# Maturing a Minibinder Against a Ubiquitin-like Domain

The target is a ubiquitin-like domain-containing protein from Salicaceae, and the binder is a 66-residue minibinder.

Target sequence: MKVNIDFEGVNRQLIVRDDATVLDLKMKVQETFGFLATNQKLFINGSAMVDDYSKLVSYGMVDGANISFRFKILIQGQPNQFGNSKEYELFVDGSNTVLNLKQMLNSEYGIDIRTIKFKMDNNDNLDDNTKIWNYNIKPGSYLHMI

Starting binder sequence: MTRAEALAALSEAELRRHIRFFERQLRELARQSGQSARYNRRQAEEYLMDFRIYYYRKQRERAARQ

Predicted complex (target, then binder):
Amino acid sequence: MKVNIDFEGVNRQLIVRDDATVLDLKMKVQETFGFLATNQKLFINGSAMVDDYSKLVSYGMVDGANISFRFKILIQGQPNQFGNSKEYELFVDGSNTVLNLKQMLNSEYGIDIRTIKFKMDNNDNLDDNTKIWNYNIKPGSYLHMI
Amino acid sequence: MTRAEALAALSEAELRRHIRFFERQLRELARQSGQSARYNRRQAEEYLMDFRIYYYRKQRERAARQ
Repeated sequence: MKVNIDFEGVNRQLIVRDDATVLDLKMKVQETFGFLATNQKLFINGSAMVDDYSKLVSYGMVDGANISFRFKILIQGQPNQFGNSKEYELFVDGSNTVLNLKQMLNSEYGIDIRTIKFKMDNNDNLDDNTKIWNYNIKPGSYLHMI
Repeated sequence: MTRAEALAALSEAELRRHIRFFERQLRELARQSGQSARYNRRQAEEYLMDFRIYYYRKQRERAARQ
């Protein structure tokens, strides 16, 4: 089965077995794009294929289907009064801006955008209008809310 | 279909292929340090644990039929 993958304007055709699972496709994506299979979320027709062990055909995959993917990043929230912090997961691509991340945190977790500032090593305030790939944010990266 | 049902439906060959994939990934991740590497190792270990559990179940079932 031929599967067309688009990520950030890079297009590749992958070949998987007709009985392949979602995880089998993630393994092929890892071989092609270098993102760990465990940090991928795959989409067909705008809908996520959330069950790694289900067959691709159960999601309506056919030969020549077009899919996209996003990678997981982790956002560590501000510590509470006891020193604990929540951990948030976002699925993004490198063309997302820092503002997009704040918008996702607001929509998915209810966090007020005005309270969100991100810190990474050697950068205490990420710029809202900068794409995250410019900060070398990759699958499994941790950003810290300050 | 539940995660357990989906794992149970995988063949012994599929499970073995997935085990080898995540064992190789863990060897590569072991050469890296930091918070991201630790997170990625934990994720891979969780997948590997599930595949090993179901792989050994299939081996026990085959042995019982002999």

Every structure and every outcome described here is a computer prediction; nothing has been measured in an assay.

## Helix 3 and the start of helix 1

The first parent, meaning the best design so far, is the starting design. Its first mutant is N40T/Q43L, with both mutations on the binder's helix 3. In the parent, N40 lies against the target's L36 and hydrogen-bonds to the target's N39, while Q43 rests on the target's T38. The mutant scores far below the parent, which is kept. The model finds no placement it trusts, so there are no new contacts to read. Losing the amide groups at both positions may contribute, but the pair cannot say which mutation matters more.

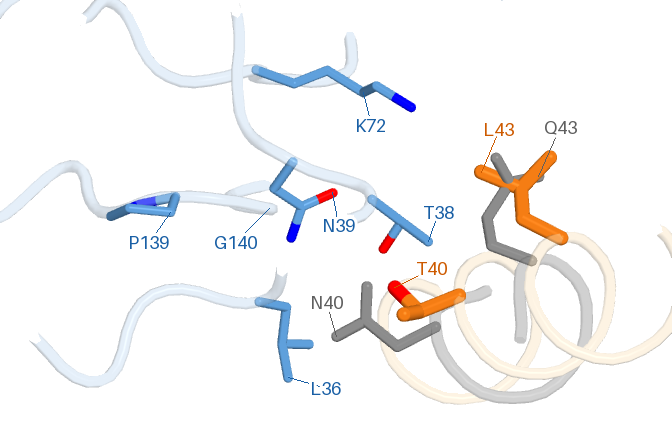
Close-up of N40T/Q43L, with the old side chains in gray, the new ones in orange and target residues including L36, T38, N39 and K72 in blue. Only one of the repeated predictions is pictured each time, with dashes for its possible hydrogen bonds; the description keeps to bonds found in a majority of the models.

The next mutant, A6W/Y39M, joins a helix 1 mutation to one on helix 3. A6 is a small residue against the target's Y53. Y39 does more: it hydrogen-bonds to the target's K72 and packs against K72, L74 and Y142. This mutant too is predicted to bind far worse, and the parent stays. Again no reliable placement emerges. Methionine cannot supply the hydrogen bond that tyrosine's hydroxyl makes possible, which may be part of the problem, though the much bulkier W6 could be just as responsible.

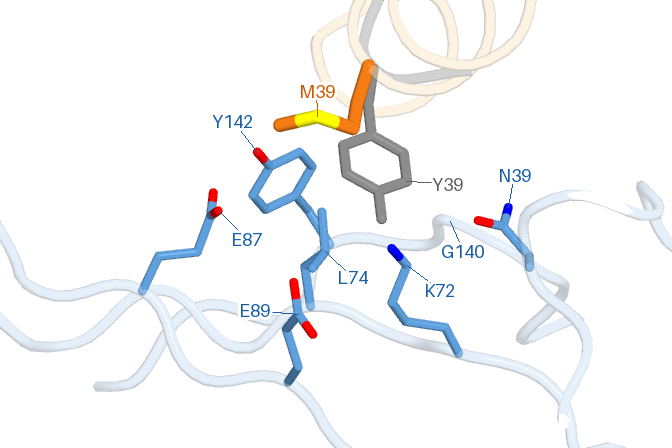
Close-up of Y39M beside the target's K72, L74, E87, E89 and Y142.

Q43E is a single mutation on helix 3, at the residue that rests on the target's T38. It scores level with the parent, so the parent is kept. E43 still touches T38 and gains a salt bridge with the target's K72, but it also sits near the target's E89, which carries the same negative charge. Around it, the binder's Y39 gives up K72 for contact with E89, N40 loses its hydrogen bond to the target's N39, and L10 picks up contact with Y53. The new attraction is probably offset by the repulsion and the lost contacts.

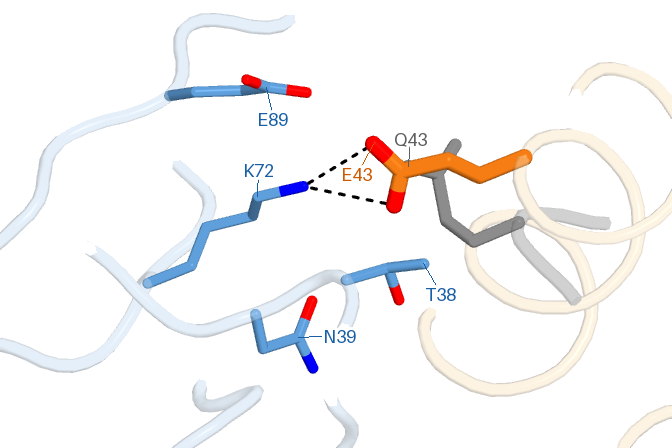
Close-up of Q43E near the target's T38, N39, K72 and E89.

A6R/Y39H/N40A/F51V changes four positions. As before, A6 touches Y53, Y39 engages K72, L74 and Y142, and N40 engages L36 and N39. F51, further along helix 3, packs on the target's L23 and Y53. The mutant is predicted to bind far worse, and the parent stands. The model offers no dependable placement. Alanine at 40 cannot make a side-chain hydrogen bond to N39, a plausible contributor, but the other three mutations share the suspicion.

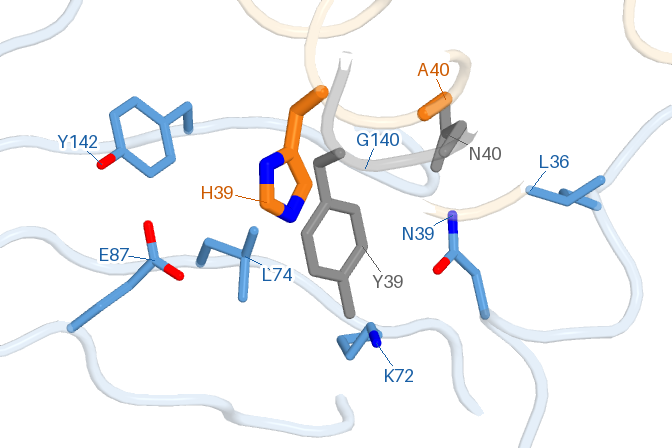
Close-up of Y39H and N40A near the target's L36, N39, K72, L74, E87 and Y142.

Q59R lies near the far end of helix 3, where Q59 has no lasting contact with the target. The mutant and the parent are predicted to bind about equally well, and the parent is kept. R59 finds no lasting contact either, which fits the flat result: a side chain that does not meet the target has little to gain or lose there.

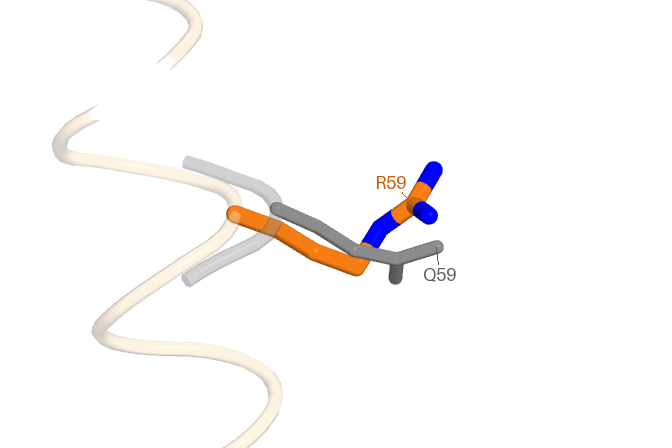
Close-up of Q59R, where no target residue is close enough to be drawn.

## Helix 2 and helix 3 together

F21N/Y47G removes two aromatic side chains. F21, on helix 2, packs on the target's M27, Q30 and A37. Y47, on helix 3, packs on L23, T38 and Y53 and hydrogen-bonds to D52. The mutant scores far below the parent, which remains in place, and its predicted placement cannot be relied on. The likely reason is the loss of nonpolar surface, since asparagine is smaller and polar and glycine has no side chain at all. The two losses cannot be told apart.

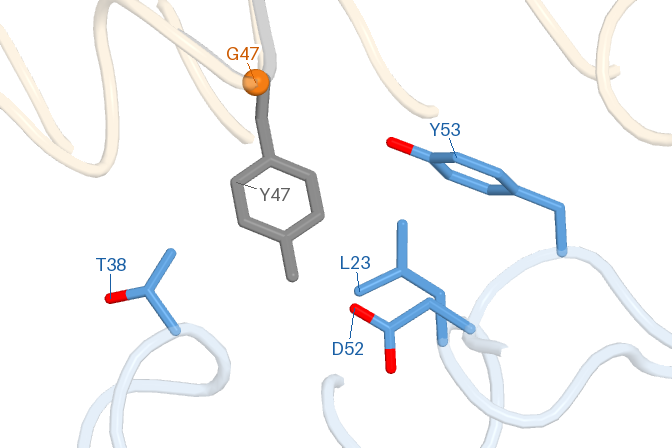
Close-up of Y47G, laid onto the parent's pose, with the target's L23, T38, D52 and Y53.

A6L/L10I/F22I/F51L exchanges nonpolar residues for other nonpolar residues. A6 touches Y53; L10, in the loop between helices 1 and 2, only grazes T21 and Y53; F22, on helix 2, packs on L23 and T38; and F51 packs on L23 and Y53. This mutant is predicted to bind far worse, so the parent stays. No trustworthy placement results, and no contacts explain the drop. Two of the mutations replace flat aromatic rings with branched chains, so shape may matter here as well as greasiness.

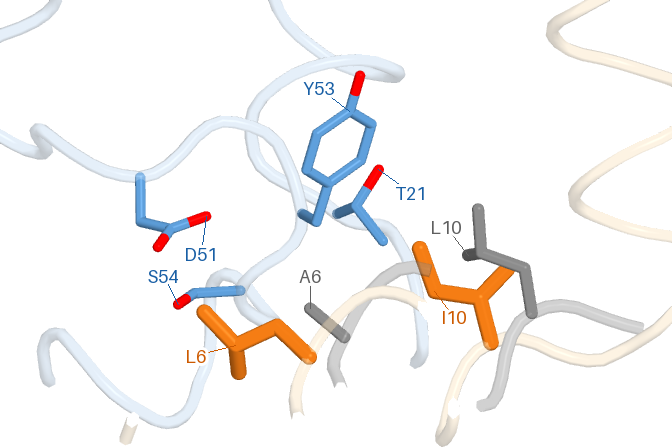
Close-up of A6L and L10I near the target's T21, D51, Y53 and S54.

N40Q lengthens one side chain on helix 3 while keeping its amide. The parent's N40 packs on L36 and hydrogen-bonds to N39. The mutant is predicted to bind worse, and the parent is retained. Q40 keeps both of those contacts, so the contact pattern does not account for the loss. The extra length may simply fit less well.

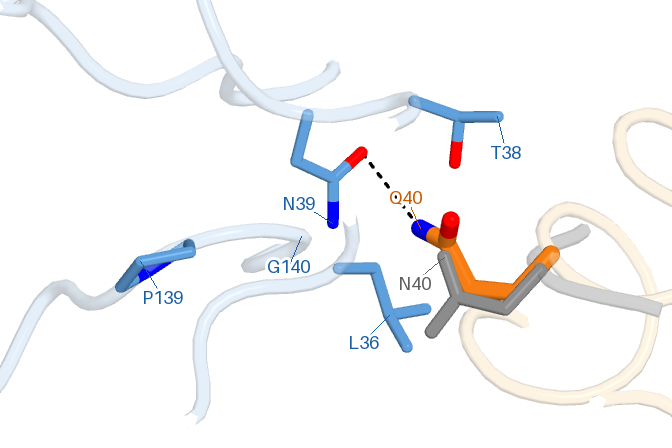
Close-up of N40Q with the target's L36, T38, N39, P139 and G140.

Q35L is another single mutation, at the start of helix 3, where Q35 packs on the target's Y142. It scores below the parent, which is kept. L35 packs on Y142 just as Q35 did, so the contacts leave this result unexplained.

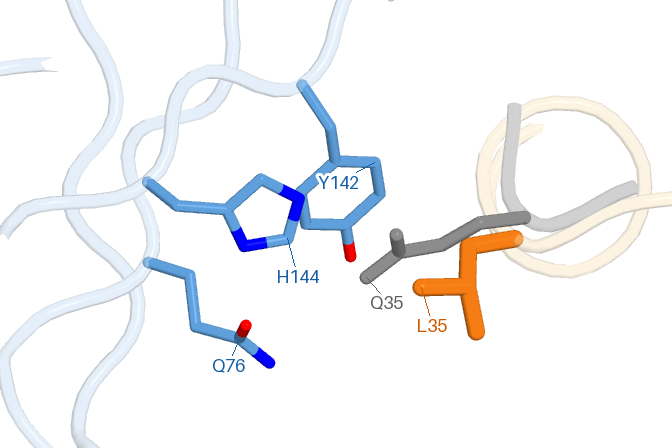
Close-up of Q35L with the target's Q76, Y142 and H144.

F21Q/F22Y/Q25N/S36A spans helices 2 and 3. In the parent, F21 covers M27, Q30 and A37; F22 packs on L23 and T38; Q25 rests on L36; and S36 hydrogen-bonds to the backbone of the target's G140. The mutant is predicted to bind worse, so the parent does not change. Q21 gains a hydrogen bond to D24 but keeps only M27 of its packing partners. Y22 holds both of its contacts, N25 trades L36 for M27 and a hydrogen bond to Q30, and A36 loses the bond to G140. Less nonpolar cover from position 21 may be one cause, but four mutations arrived together.

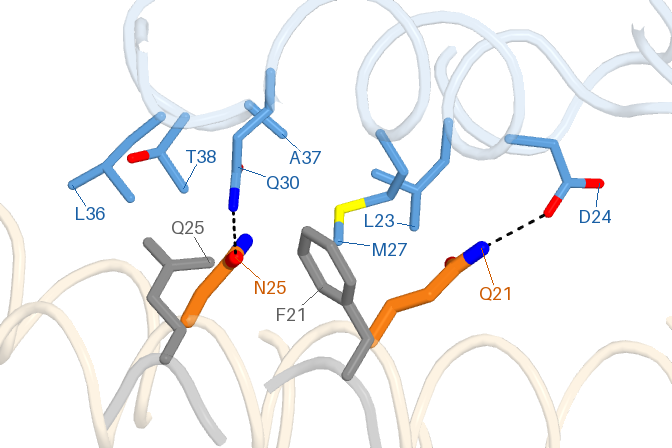
Close-up of F21Q and Q25N with the target's L23, D24, M27, Q30, L36, A37 and T38.

## Charge around the target's acidic residues

A6R/E14Q changes charge at two places. A6 touches Y53 from helix 1. E14, at the start of helix 2, forms a salt bridge with the target's K55 but also sits near D19 and D24, which are negative like itself. The mutant scores above the parent and becomes the new parent. R6 now packs on D51 and Y53, forms a salt bridge with D51 and hydrogen-bonds to S54, while Q14 only grazes D19 and D24. Both changes suit an acidic patch, one by adding positive charge and the other by removing negative charge. Which one helps more is not separated.

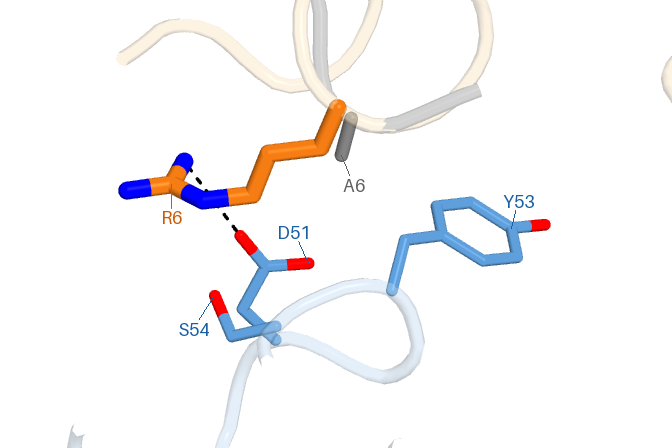
Close-up of A6R with the target's D51, Y53 and S54.

L10F/Q25F/Q35L/N40F is built on that new parent and brings in three phenylalanines and a leucine. L10 grazes T21 and Y53; Q25 packs on L36 and hydrogen-bonds to Q30; Q35 packs on Y142 and hydrogen-bonds to Q76; and N40 keeps its contacts with L36 and N39. The mutant is predicted to bind far worse, and the R6/Q14 parent remains. The model cannot place it with any assurance. Three polar side chains that hydrogen-bond to the target have become nonpolar, which probably hurts, though no single one can be blamed.

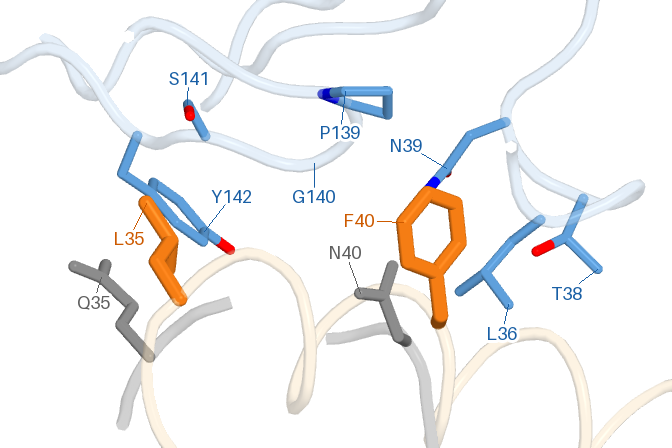
Close-up of Q35L and N40F, laid onto the parent's pose, with the target's L36, T38, N39, G140 and Y142.

N40L tests one of those positions alone. N40 still packs on L36 and hydrogen-bonds to N39. The mutant scores far below the parent, which stays. Once more the predicted placement is too uncertain to read. Leucine is close to asparagine in size but cannot form a side-chain hydrogen bond, so the lost polarity is the likely reason.

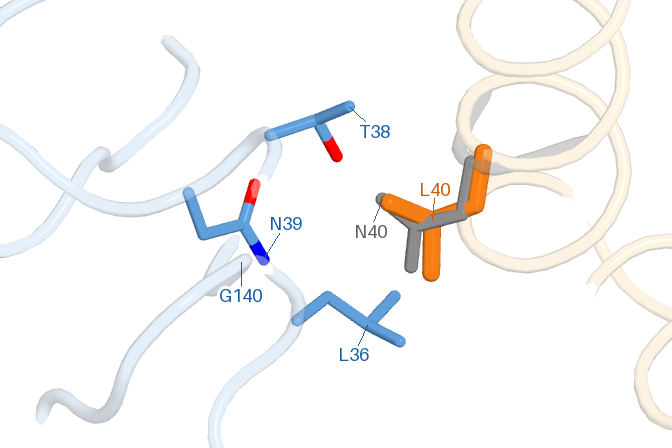
Close-up of N40L with the target's L36, T38, N39 and G140.

## The aromatic face of helix 2 and the nearby loop

H18F is a single mutation on helix 2, where H18 packs on the target's M27. It is predicted to bind better than the parent and takes its place. F18 packs on L23 and D24 as well as M27, and the binder's L10 now rests on Y53, although Y47 loses its contact with L23. A nonpolar aromatic ring probably suits the surface of L23 and M27 better than histidine does.

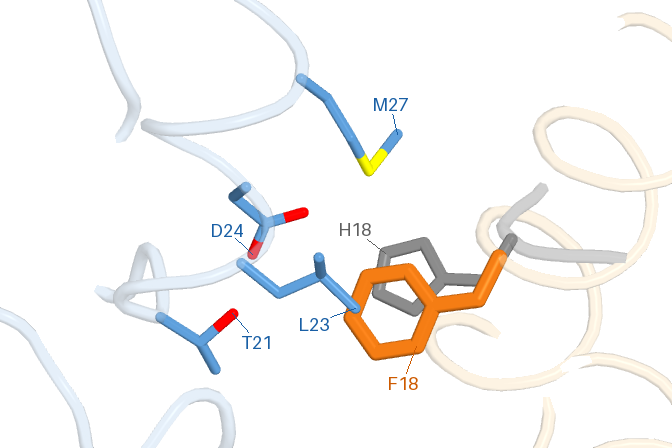
Close-up of H18F with the target's T21, L23, D24 and M27.

Q35P/Y39H returns to helix 3. Q35 packs on Y142 and hydrogen-bonds to Q76; Y39 hydrogen-bonds to K72 and E89 and packs on K72 and L74. The mutant comes out even with the parent, so the F18 parent is kept. P35 holds on to Y142 but loses Q76. H39 keeps both hydrogen bonds and packs on L74 and E89, and the binder's Q43 gains a hydrogen bond to K72. These gains and losses plausibly cancel.

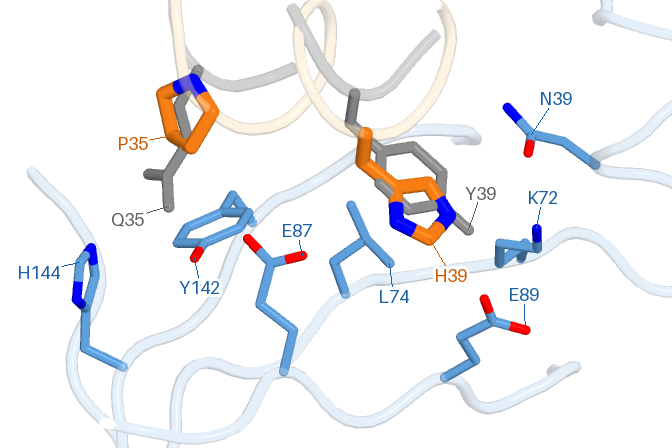
Close-up of Q35P and Y39H with the target's N39, K72, L74, E87, E89 and Y142.

L10W enlarges a side chain in the loop between helices 1 and 2, where L10 packs on Y53. The mutant is predicted to bind worse, and the parent stays. W10 touches T21 as well as Y53, and the binder's Y47 also gains contact with Y53. More contact does not bring a better score here, and the contacts do not say why; tryptophan may be too bulky for the site.

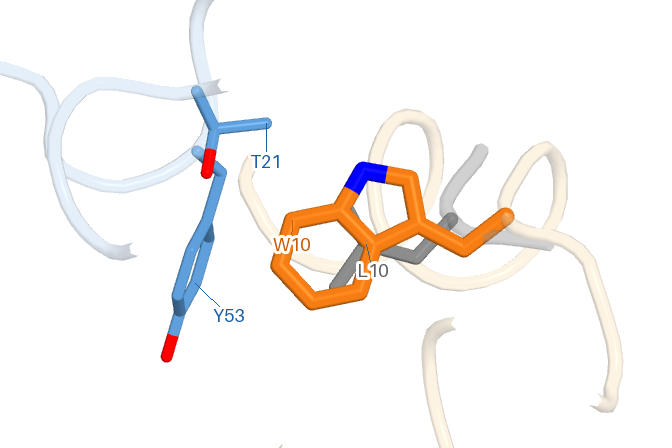
Close-up of L10W with the target's T21 and Y53.

L7H/R17Q pairs a mutation on helix 1 with one on helix 2. L7 packs on Y53, and R17 forms a salt bridge with the target's D24. The mutant scores below the parent, which is retained. H7 still packs on Y53, while Q17 packs on M27 without the salt bridge. Neutral glutamine cannot pair with D24's charge, a likely cost, though L7H may add its own.

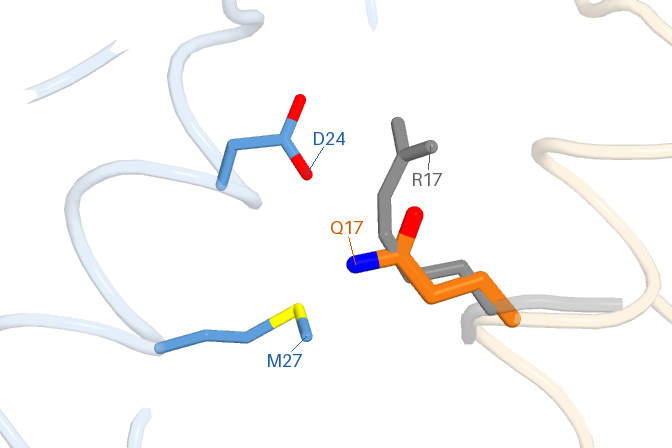
Close-up of R17Q with the target's D24 and M27.

L10M/F18W/F21M/Y39L alters four contact residues. L10 packs on Y53; F18 on L23, D24 and M27; F21 on M27, Q30 and A37; and Y39 engages K72, L74 and E89. The mutant is predicted to bind far worse, so the parent remains. W18 reaches T21, L23 and Y53 and hydrogen-bonds to D24, but M21 keeps only M27, and L39 merely brushes L74 and E87. Elsewhere, R17 loses its salt bridge with D24, and S36 loses its bond to G140. Leucine's inability to replace tyrosine's hydrogen bonds is one probable factor among several.

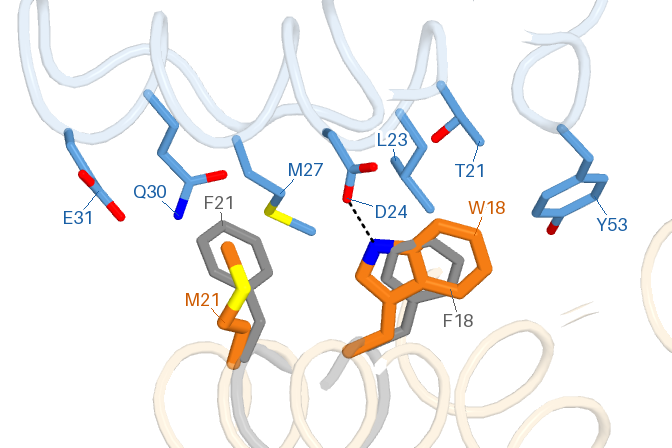
Close-up of F18W and F21M with the target's T21, L23, D24, M27, Q30 and Y53.

R6G/Q35P/Y39H/F51V combines the earlier pair on helix 3 with two further mutations. R6 packs on D51 and Y53 and has a salt bridge with D51; Q35 engages Q76 and Y142; Y39 engages K72, L74 and E89; and F51 packs on L23 and Y53. The mutant scores above the parent and replaces it. G6 barely meets Y53, V51 keeps Y53 but not L23, and P35 stays on Y142. H39 hydrogen-bonds to K72 and E87 and packs on L74 and E89. F18 adds contact with Y53, and Q43 adds a hydrogen bond to K72, while F22 loses T38. Since Q35P/Y39H alone made no difference, the improvement seems to depend on R6G, F51V or both, perhaps because smaller side chains leave F18 more room at Y53.

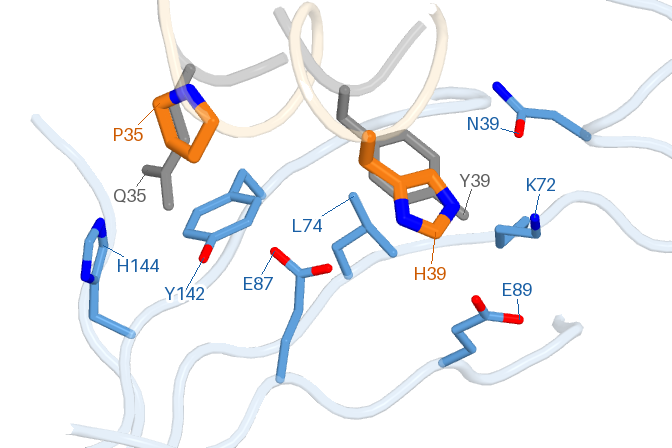
Close-up of Q35P and Y39H in the four-mutation design, with the target's N39, K72, L74, E87, E89 and Y142.

This last mutant is the best design overall, and it is predicted to bind far better than the starting design. It differs from the start by A6G, E14Q, H18F, Q35P, Y39H and F51V.

Final binder sequence: MTRAEGLAALSEAQLRRFIRFFERQLRELARQSGPSARHNRRQAEEYLMDVRIYYYRKQRERAARQ

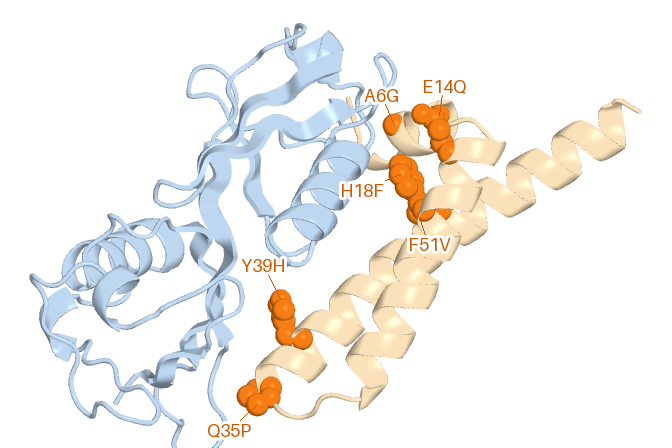
The whole final complex, with the target in pale blue, the binder in pale orange and the side chains that differ from the start shown as orange spheres.

## What this target wants from a binder

The predictions favor a nonpolar, aromatic face on helix 2. Phenylalanine at 18 beats histidine on its own, meeting L23 and M27; tryptophan there appears only in a poor four-way mutant. Phenylalanine at 21 covers M27, Q30 and A37, and every mutant that replaces it scores lower, though always with other mutations present. The same caution applies to keeping F22 and Y47.

Position 40 gives the firmest lesson. Asparagine meets L36 and N39, and no substitute matches it: glutamine alone is worse, leucine alone is far worse, and threonine, alanine and phenylalanine all appear in far worse combinations. The predictions favor a side chain here that is both polar and of the right size.

Position 39 needs a side chain that can hydrogen-bond near K72 and the acidic E87 and E89. Tyrosine and histidine both serve, while methionine and leucine appear only in failing combinations. Next to it, position 43 accepts glutamine or glutamate about equally. At 35, leucine alone is worse, but proline is acceptable alongside H39.

Around Y53, leucine at 10 is favored over bulky tryptophan. Small residues at 6 and 51 belong to the best design, but their separate effects are unknown, and arginine at 6 also appeared in an improved mutant. Near D19 and D24, the predictions lean toward avoiding negative charge at 14 and keeping R17 to pair with D24, though neither change was tested alone. Serine at 36, with its hydrogen bond to G140's backbone, also looks worth keeping. Position 59, which does not touch the target, offers little to work with.